The target was an SRPBCC domain-containing protein from the Terrabacteria group: MGYRSQKVTGERQAGGSELKFYEATATIKASPARIWALLTDAPHYTDWNTTVDRVEGKIAPGETIKVLVKVNPGRTFPVKVTEFKPNERMVWSGGMPLGLFKGERTYILTPTANGETHFKMREEYSGPMLGMIWKSIPDLGPAFQEFAQSLKRAAEK

The starting antibody Fv, numbered sequentially along each chain, was: VH: EVQLVQSGRGLVRPGGSLRLSCAASGFTFSDSVMSWVRQGPGMGLEWVSTIVVNVNVKYYVDSVKGRFTISRDNSKDTLFLHMTSLRAEDTAVYYCAKATVDYMYGKYFDSWGQGTLVTVSS VL: DIVMTQSPSTLSASVGDRVTITCRASQSDDNSVAWYQQKPGKAPKLLMYKADTRYTGVPSRFSGSGSGTEFTLTISSLQTDDFATYYCQKGDFLSTTFGPGTKVEIK

Computed backbone of the complex, before any changes:
């Protein structure tokens, strides 16, 4: 299973908000615990993840980490780990103060009947500044796909 | 085509008040980040104030806090700066400017009004 | 708050000269720098953004570089239209700071 990147522009959700997101999925021949260990091992992210140059900090509940991504060299993105359910679900939340802009990335691991794991990574964007900020966010679709595929390759070794 | 057309010049005494206006066209004004930037005689550029989109989020340089109020009327695509308790050091050309905010690279001003001279003197 | 400085404050040059203006930030943030050109009696005009990207209509003799705390604007072959004051600017949503300016004058 590959990734899915969807940019939805011009459509209004209930309540008058424009919905923007990126999403990638993969079916991984590994346990949720194996995948989780890779996803939460910040010092070794570059050992497997071809889209990230560095993750600073500890990936743990309530912690703030800094992520340096290849598509924007030289810029770190502070995100807070707002949900952390081991082997199941994790949320990274970043953005601007005062709720002006928010990017919220959710990782979901779902075991399948044949001993595999369905991985889903989805990042949703919101806030009154979304219309302006969205135009400045590069197309992350290829990076999301590569994230999922690099995780799959590493977990299946 | 983005255009920012400002009100004409003002002459006020110290302690006086003045309201500047900036009429916008060529973009969706209600979605914009708008700023005032001033330049004293022979001086460089000094950011004065920013108003963010259609919410009540406003920022000011310390020297004008409590005296200046930035506002917008989205029904008329117009930005305002209401200045009170004016001082001689507020003498400057006041520019309105449209900002683009790049989440990756920061804020920059891609369009500027023609400027409004404000002279504060006795 | 980030303090921006520029060097030199004034630069005397002749048509055809290569001119370099430096902008320094007191500390690194992850935001980049924009450059503005201003002629006497006129509003500033955006020249460069994202440190190295020319705004629409800006001639190719202008180039920019830098990251972190040091940024440069270069004019490869100065023209008569380029005698002006140049400002760097850094800012995010919450703050905006201009450098003090560099005046480029005829030698």
């Amino acid at each position: 299973m590959g990734y899915r990147s969807q940019k939805v522009t011009g459509e209004r959700q209930a309540g008058g908000s424009e919905l923007k997101f990126y999403e990638a999925t993969a079916t991984i021949k590994a346990s949720p615990a194996r995948i989780w260990a890779l996803l939460t091992d910040a010092p070794h992210y570059t050992d497997w993840n071809t889209t990230v140059d560095r993750v600073e900090g500890k990936i743990a509940p309530g912690e703030t980490i800094k992520v340096l991504v290849k598509v924007n060299p030289g810029r770190t993105f502070p995100v807070k780990v707002t949900e952390f359910k081991p082997n199941e679900r994790m949320v990274w939340s970043g953005g601007m103060p005062l709720g002006l802009f928010k990017g919220e990335r959710t990782y979901i691991l779902t075991p399948t009947a044949n001993g595999e794991t369905h991985f889903k990574m989805r990042e949703e964007y919101s806030g009154p500044m979304l219309g302006m900020i969205w135009k400045s966010i590069p197309d992350l679709g290829p990076a999301f796909q590569e994230f999922a595929q690099s995780l799959k390759r590493a977990a299946e070794k | 085509e983005v255009q920012l057309v400002q009100s004409g010049r003002g002459l006020v005494r110290p302690g006086g008040s003045l309201r500047l206006s900036c009429a916008a066209s060529g973009f969706t004004f209600s979605d914009s980040v708008m700023s005032w930037v001033r330049q004293g005689p022979g001086m460089g550029l000094e950011w004065v104030s920013t108003i963010v989109v259609n919410v009540n989020v406003k920022y000011y340089v310390d020297s004008v806090k409590g005296r200046f109020t930035i506002s917008r009327d989205n029904s008329k695509d117009t930005l305002f700066l209401h200045m009170t308790s004016l001082r001689a050091e507020d003498t400057a050309v006041y520019y309105c400017a449209k900002a683009t905010v790049d989440y990756m690279y920061g804020k920059y001003f891609d369009s500027w009004g023609q400027g409004t001279l404000v002279t504060v003197s006795s | 708050d980030i303090v921006m400085t520029q060097s030199p404050s004034t630069l005397s040059a002749s048509v055809g000269d290569r001119v370099t203006i430096t902008c320094r930030a007191s500390q690194s943030d992850d935001n980049s720098v924009a450059w503005y050109q201003q002629k006497p009696g006129k509003a500033p005009k955006l020249l460069m953004y994202k440190a190295d990207t020319r705004y629409t209509g800006v001639p190719s003799r202008f180039s920019g570089s830098g990251s972190g705390t040091e940024f440069t604007l270069t004019i490869s072959s100065l023209q008569t239209d380029d005698f002006a004051t140049y400002y760097c600017q850094k800012g995010d949503f919450l703050s905006t700071t201009f450098g003090p300016g560099t005046k480029v004058e005829i030698k």

All structures and changes in binding described here were predicted, and none was measured.

The first candidate put threonine in place of heavy-chain Tyr103, a CDR-H3 residue that nestled among the target's Phe77, Gly95, Met96, Phe101 and Ile133 and made backbone hydrogen bonds to its Arg75 and Ser136. It was predicted to bind worse, so the starting design remained the parent. The complex could not be modelled reliably, but threonine was probably too small for this hydrophobic pocket.

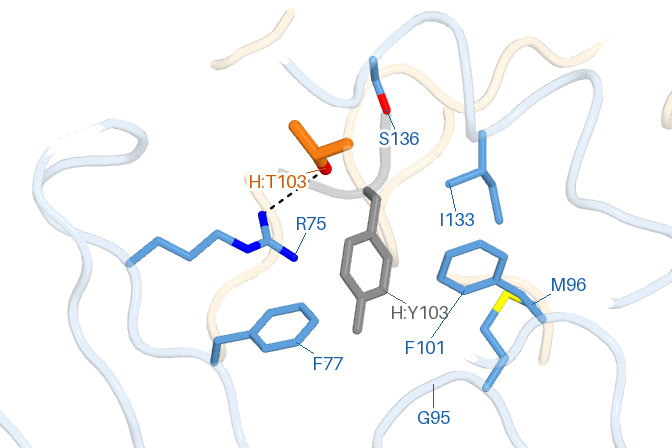
Threonine (orange) in place of heavy-chain Tyr103 (gray), with target residues including Phe77, Met96 and Phe101 in blue. Throughout, dashed lines are the polar contacts of just the one model drawn; only those that persist from model to model count as bonds in the text.

Next came tyrosine in place of both heavy-chain Met104, which touched target Asn72, Phe77 and Pro138, and light-chain Phe93, which lay in CDR-L3 against target Met96 and Leu100. The pair outperformed in silico and was carried forward. Heavy-chain Tyr104 additionally reached target Ile137, and light-chain Tyr93 reached target Pro97. Broader nonpolar packing may have helped, though neither mutation could be credited alone.

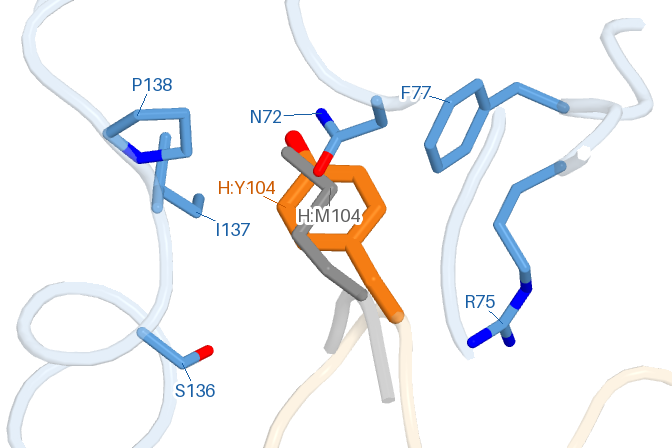
Tyrosine in place of heavy-chain Met104, beside target Asn72, Phe77, Ile137 and Pro138.

Glutamate was then tried in place of heavy-chain Tyr103, whose ring in this parent met target Phe77, Phe101 and Ile133. The candidate was a far poorer predicted binder and was dropped. No trustworthy binding arrangement emerged; burying a negative charge among those nonpolar side chains was presumably costly.

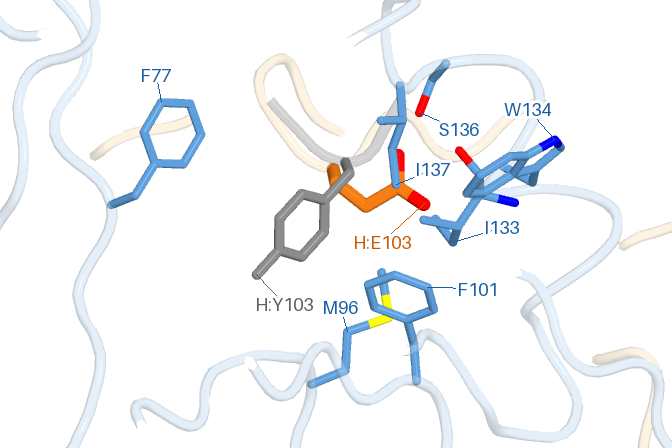
Glutamate in place of heavy-chain Tyr103, overlaid on the parent's pose near target Phe77, Phe101 and Ile133.

Another candidate had tryptophan in place of light-chain Tyr93, which rested on target Met96, Pro97 and Leu100. Predicted binding was about the same, and tyrosine stayed. Tryptophan kept the Met96 and Pro97 contacts but lost Leu100, while contacts with target Arg75 appeared elsewhere. The larger ring seemed to offer no net advantage.

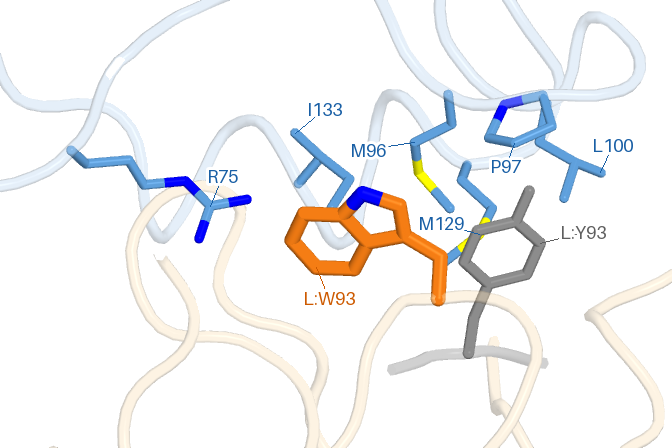
Tryptophan in place of light-chain Tyr93, with target Met96, Pro97 and Leu100.

Leucine in place of heavy-chain Val53 was paired with isoleucine in place of light-chain Asp29. The valine, in CDR-H2, had touched target Pro128 and Met129; the aspartate, in CDR-L1, had no lasting contact. By the model this candidate was more likely to bind, and it became the parent. Neither new residue consistently touched the target, so their own contacts did not explain the gain. The effect may have been indirect, since CDR-H3 picked up contacts with target Pro73, Arg75 and Ile137.

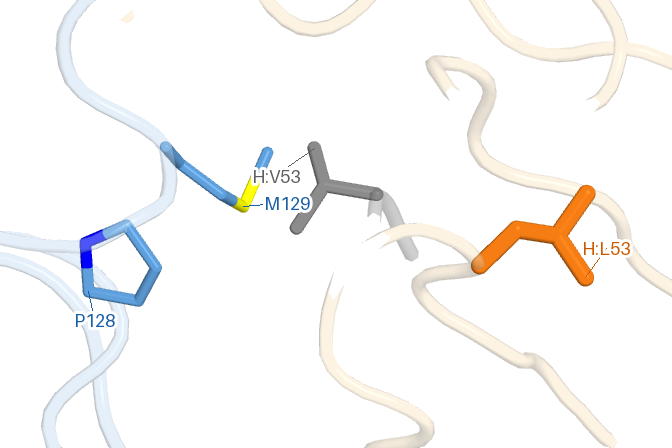
Leucine in place of heavy-chain Val53, near target Pro128 and Met129.

Tyrosine went in place of light-chain Ser32, a CDR-L1 residue that only grazed target Arg75. This candidate underperformed in silico and was set aside. The ring did settle against Arg75, but the antibody shifted, and CDR-H3 lost its contacts with target Gly95 and its packing against Ser136. Added bulk here probably disturbed the fit of that central loop.

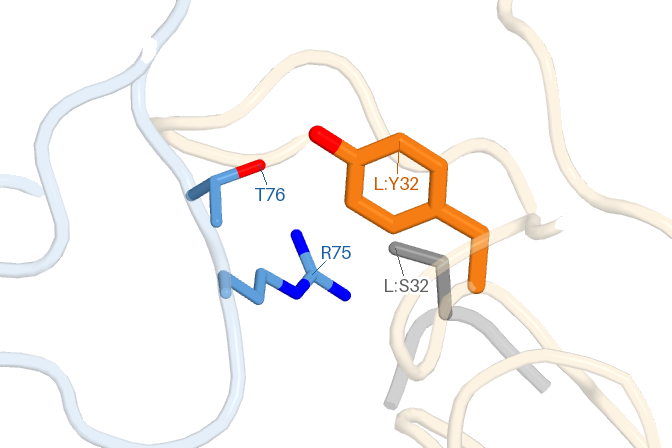
Tyrosine in place of light-chain Ser32, beside target Arg75 and Thr76.

The next mutation was glycine in place of light-chain Asp30, which formed a salt bridge with target Arg75 and hydrogen bonds with target Thr76. It gave a better predicted binder and was kept. Glycine merely brushed target Gly74 and Arg75, but new hydrogen bonds joined heavy-chain Tyr104 to target Asn72 and light-chain Tyr93 to target Arg75. The aspartate's interactions may not have repaid the cost of shedding water, or glycine may have let the loops settle more comfortably.

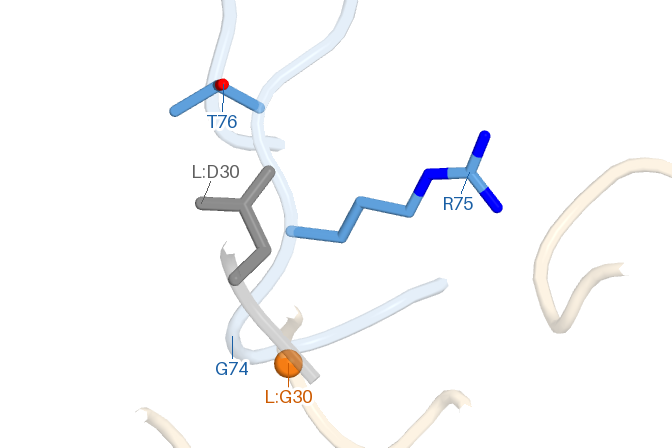
Glycine in place of light-chain Asp30, with target Gly74, Arg75 and Thr76.

Lysine in place of heavy-chain Tyr103, the occupant of the hydrophobic pocket, came with tyrosine in place of light-chain Leu94, which touched target Leu98 and Leu100. The candidate was predicted to bind far worse, and the parent stood. Lysine still reached target Phe101 and Ile133 but lost Phe77, Gly95 and Met96, while the new tyrosine traded the target's leucines for Pro97. A charge in the pocket was a likely cause, although the light-chain mutation could have contributed.

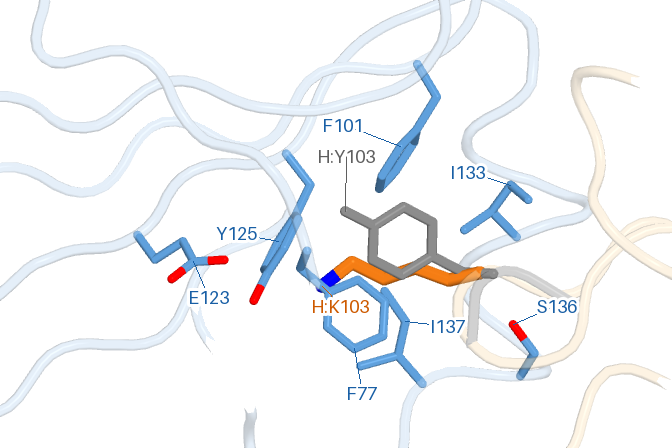
Lysine in place of heavy-chain Tyr103, among target Phe77, Phe101, Ile133 and Ile137.

Lysine was then put in place of light-chain Asn31, which made only glancing contact with target Asn72. This candidate outperformed the parent in silico and replaced it. The backbone of the lysine hydrogen-bonded to Asn72, while light-chain Tyr93 lost its bond to target Arg75. With no salt bridge appearing, the benefit may have come from better placement of CDR-L1.

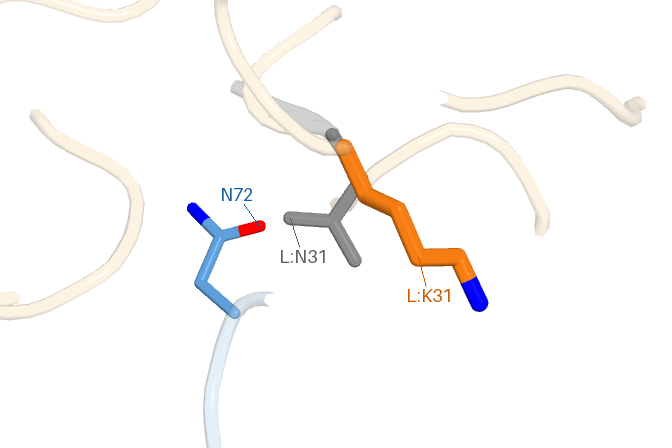
Lysine in place of light-chain Asn31, next to target Asn72.

Two light-chain mutations followed: aspartate in place of Ile29, which skimmed target Asn72, Gly74 and Arg75, and tyrosine in place of Lys31, which was bonded to Asn72. By the model the candidate was far less likely to bind, and it was discarded. Tyrosine engaged Arg75 instead of Asn72, aspartate hardly met the target, and CDR-H3 lost contact with target Val69 and Gly95. The missing Asn72 bond or the loop's more negative charge could have mattered, but the mutations' effects were not separated.

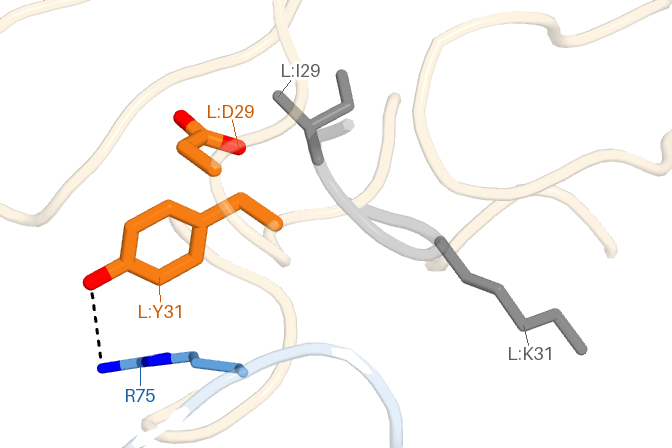
Tyrosine in place of light-chain Lys31 and aspartate in place of light-chain Ile29, near target Arg75, with the parent overlaid on the new pose.

Lysine in place of heavy-chain Tyr59, which lightly touched target Leu98, was combined with glycine in place of light-chain Ser28, which hydrogen-bonded to the backbone of target Gly74. Predicted binding was essentially unchanged, and neither was retained. Neither new residue held a contact, suggesting that these peripheral interactions counted for little.

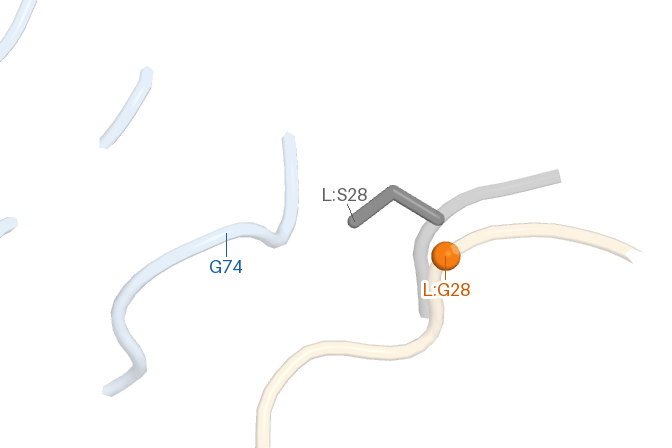
Glycine in place of light-chain Ser28, near target Gly74.

Phenylalanine was tried in place of heavy-chain Tyr103, still seated among target Phe77, Gly95, Met96, Phe101 and Ile133. It performed about as well in silico, leaving the parent unchanged. All that packing survived, as did the backbone bond to target Ser136. The pocket apparently needed the aromatic ring and could do without the hydroxyl.

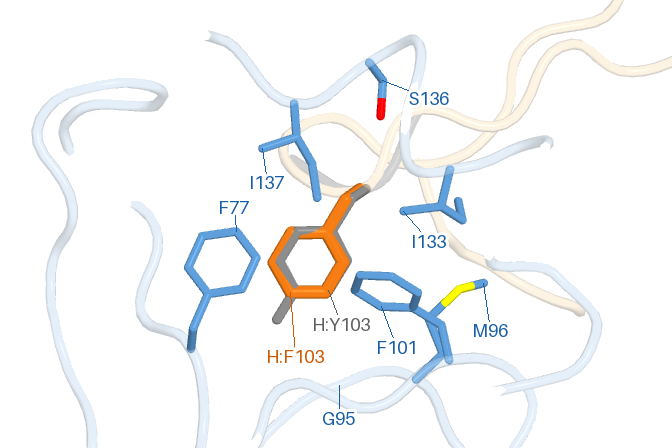
Phenylalanine in place of heavy-chain Tyr103, among target Phe77, Met96, Phe101 and Ile133.

In CDR-H3, methionine went in place of heavy-chain Tyr104 and lysine in place of heavy-chain Tyr105. The former ring had covered target Val69, Val71, Phe77, Ile137 and Pro138; the latter residue had leaned on target Asn72 and hydrogen-bonded to the Val71 backbone. The result was a far poorer predicted binder and was not kept. Methionine missed Val69, Val71 and Ile137, lysine made a hydrogen bond to Asn72, and light-chain Lys31 lost its own bond there. Reduced nonpolar coverage was a plausible cause, though both mutations could have played a part.

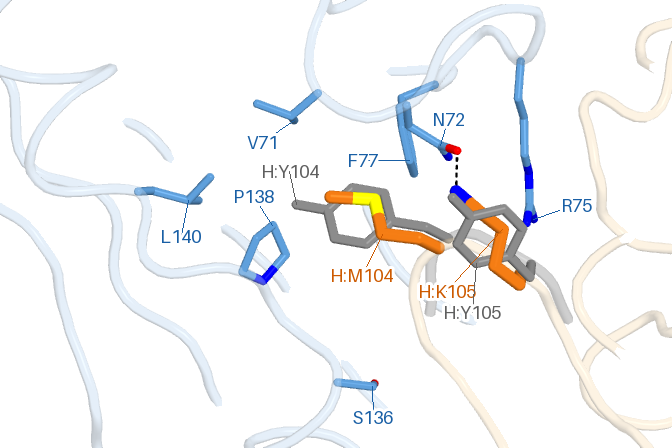
Methionine and lysine in place of heavy-chain Tyr104 and Tyr105, with target Val71, Asn72, Phe77 and Pro138.

Valine in place of heavy-chain Tyr105, the partner of target Val71 and Asn72, was joined by leucine in place of heavy-chain Val33, which touched target Met132 from CDR-H1. The candidate was predicted to bind about as well as the parent, which was retained. Leucine met target Met129 instead, and valine only brushed target Asn72 and Arg75. The ring of heavy-chain Tyr105 thus seemed dispensable, unless the leucine offset its loss.

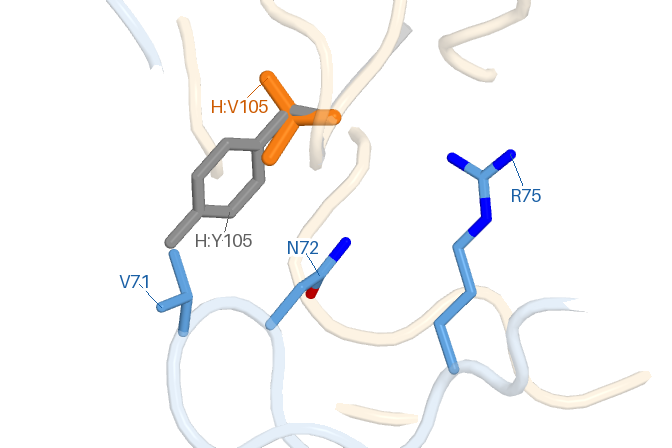
Valine in place of heavy-chain Tyr105, near target Val71, Asn72 and Arg75.

The best design carried heavy-chain Leu53 and Tyr104 with light-chain Ile29, Gly30, Lys31 and Tyr93, and was predicted to bind far better than the starting antibody: VH: EVQLVQSGRGLVRPGGSLRLSCAASGFTFSDSVMSWVRQGPGMGLEWVSTIVLNVNVKYYVDSVKGRFTISRDNSKDTLFLHMTSLRAEDTAVYYCAKATVDYYYGKYFDSWGQGTLVTVSS VL: DIVMTQSPSTLSASVGDRVTITCRASQSIGKSVAWYQQKPGKAPKLLMYKADTRYTGVPSRFSGSGSGTEFTLTISSLQTDDFATYYCQKGDYLSTTFGPGTKVEIK

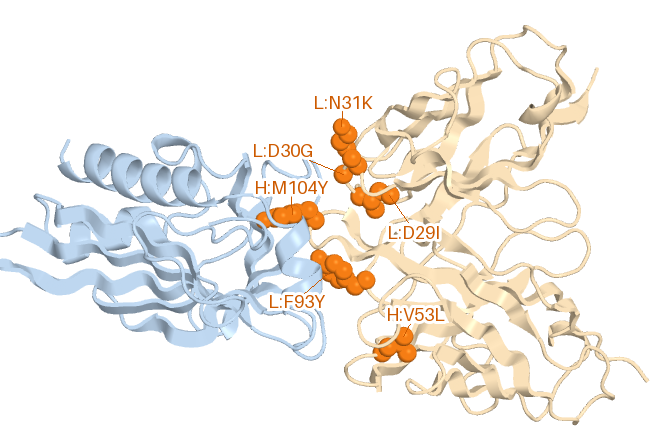
The final complex, with the target in pale blue, the antibody in pale orange and side chains that differ from the start as orange spheres.

The predictions favored an interface built around CDR-H3. Heavy-chain position 103 needed an aromatic ring, either tyrosine or phenylalanine, in the target pocket lined by Phe77, Met96, Phe101 and Ile133. The better designs also had tyrosine at heavy-chain position 104, spanning the neighboring nonpolar surface while its backbone bonded to the target's Asn72 to Arg75 loop. Heavy-chain position 105 appeared more tolerant.

On the light-chain side, the predictions favored an aromatic residue at 93 and leucine at 94 against the target's Met96 to Leu100 loop, with glycine at 30, lysine at 31 and a small residue at 32. They argued against small or charged side chains at heavy-chain position 103, bulk at light-chain position 32, and aspartate at light-chain position 30 (and possibly 29), even where it offered a salt bridge.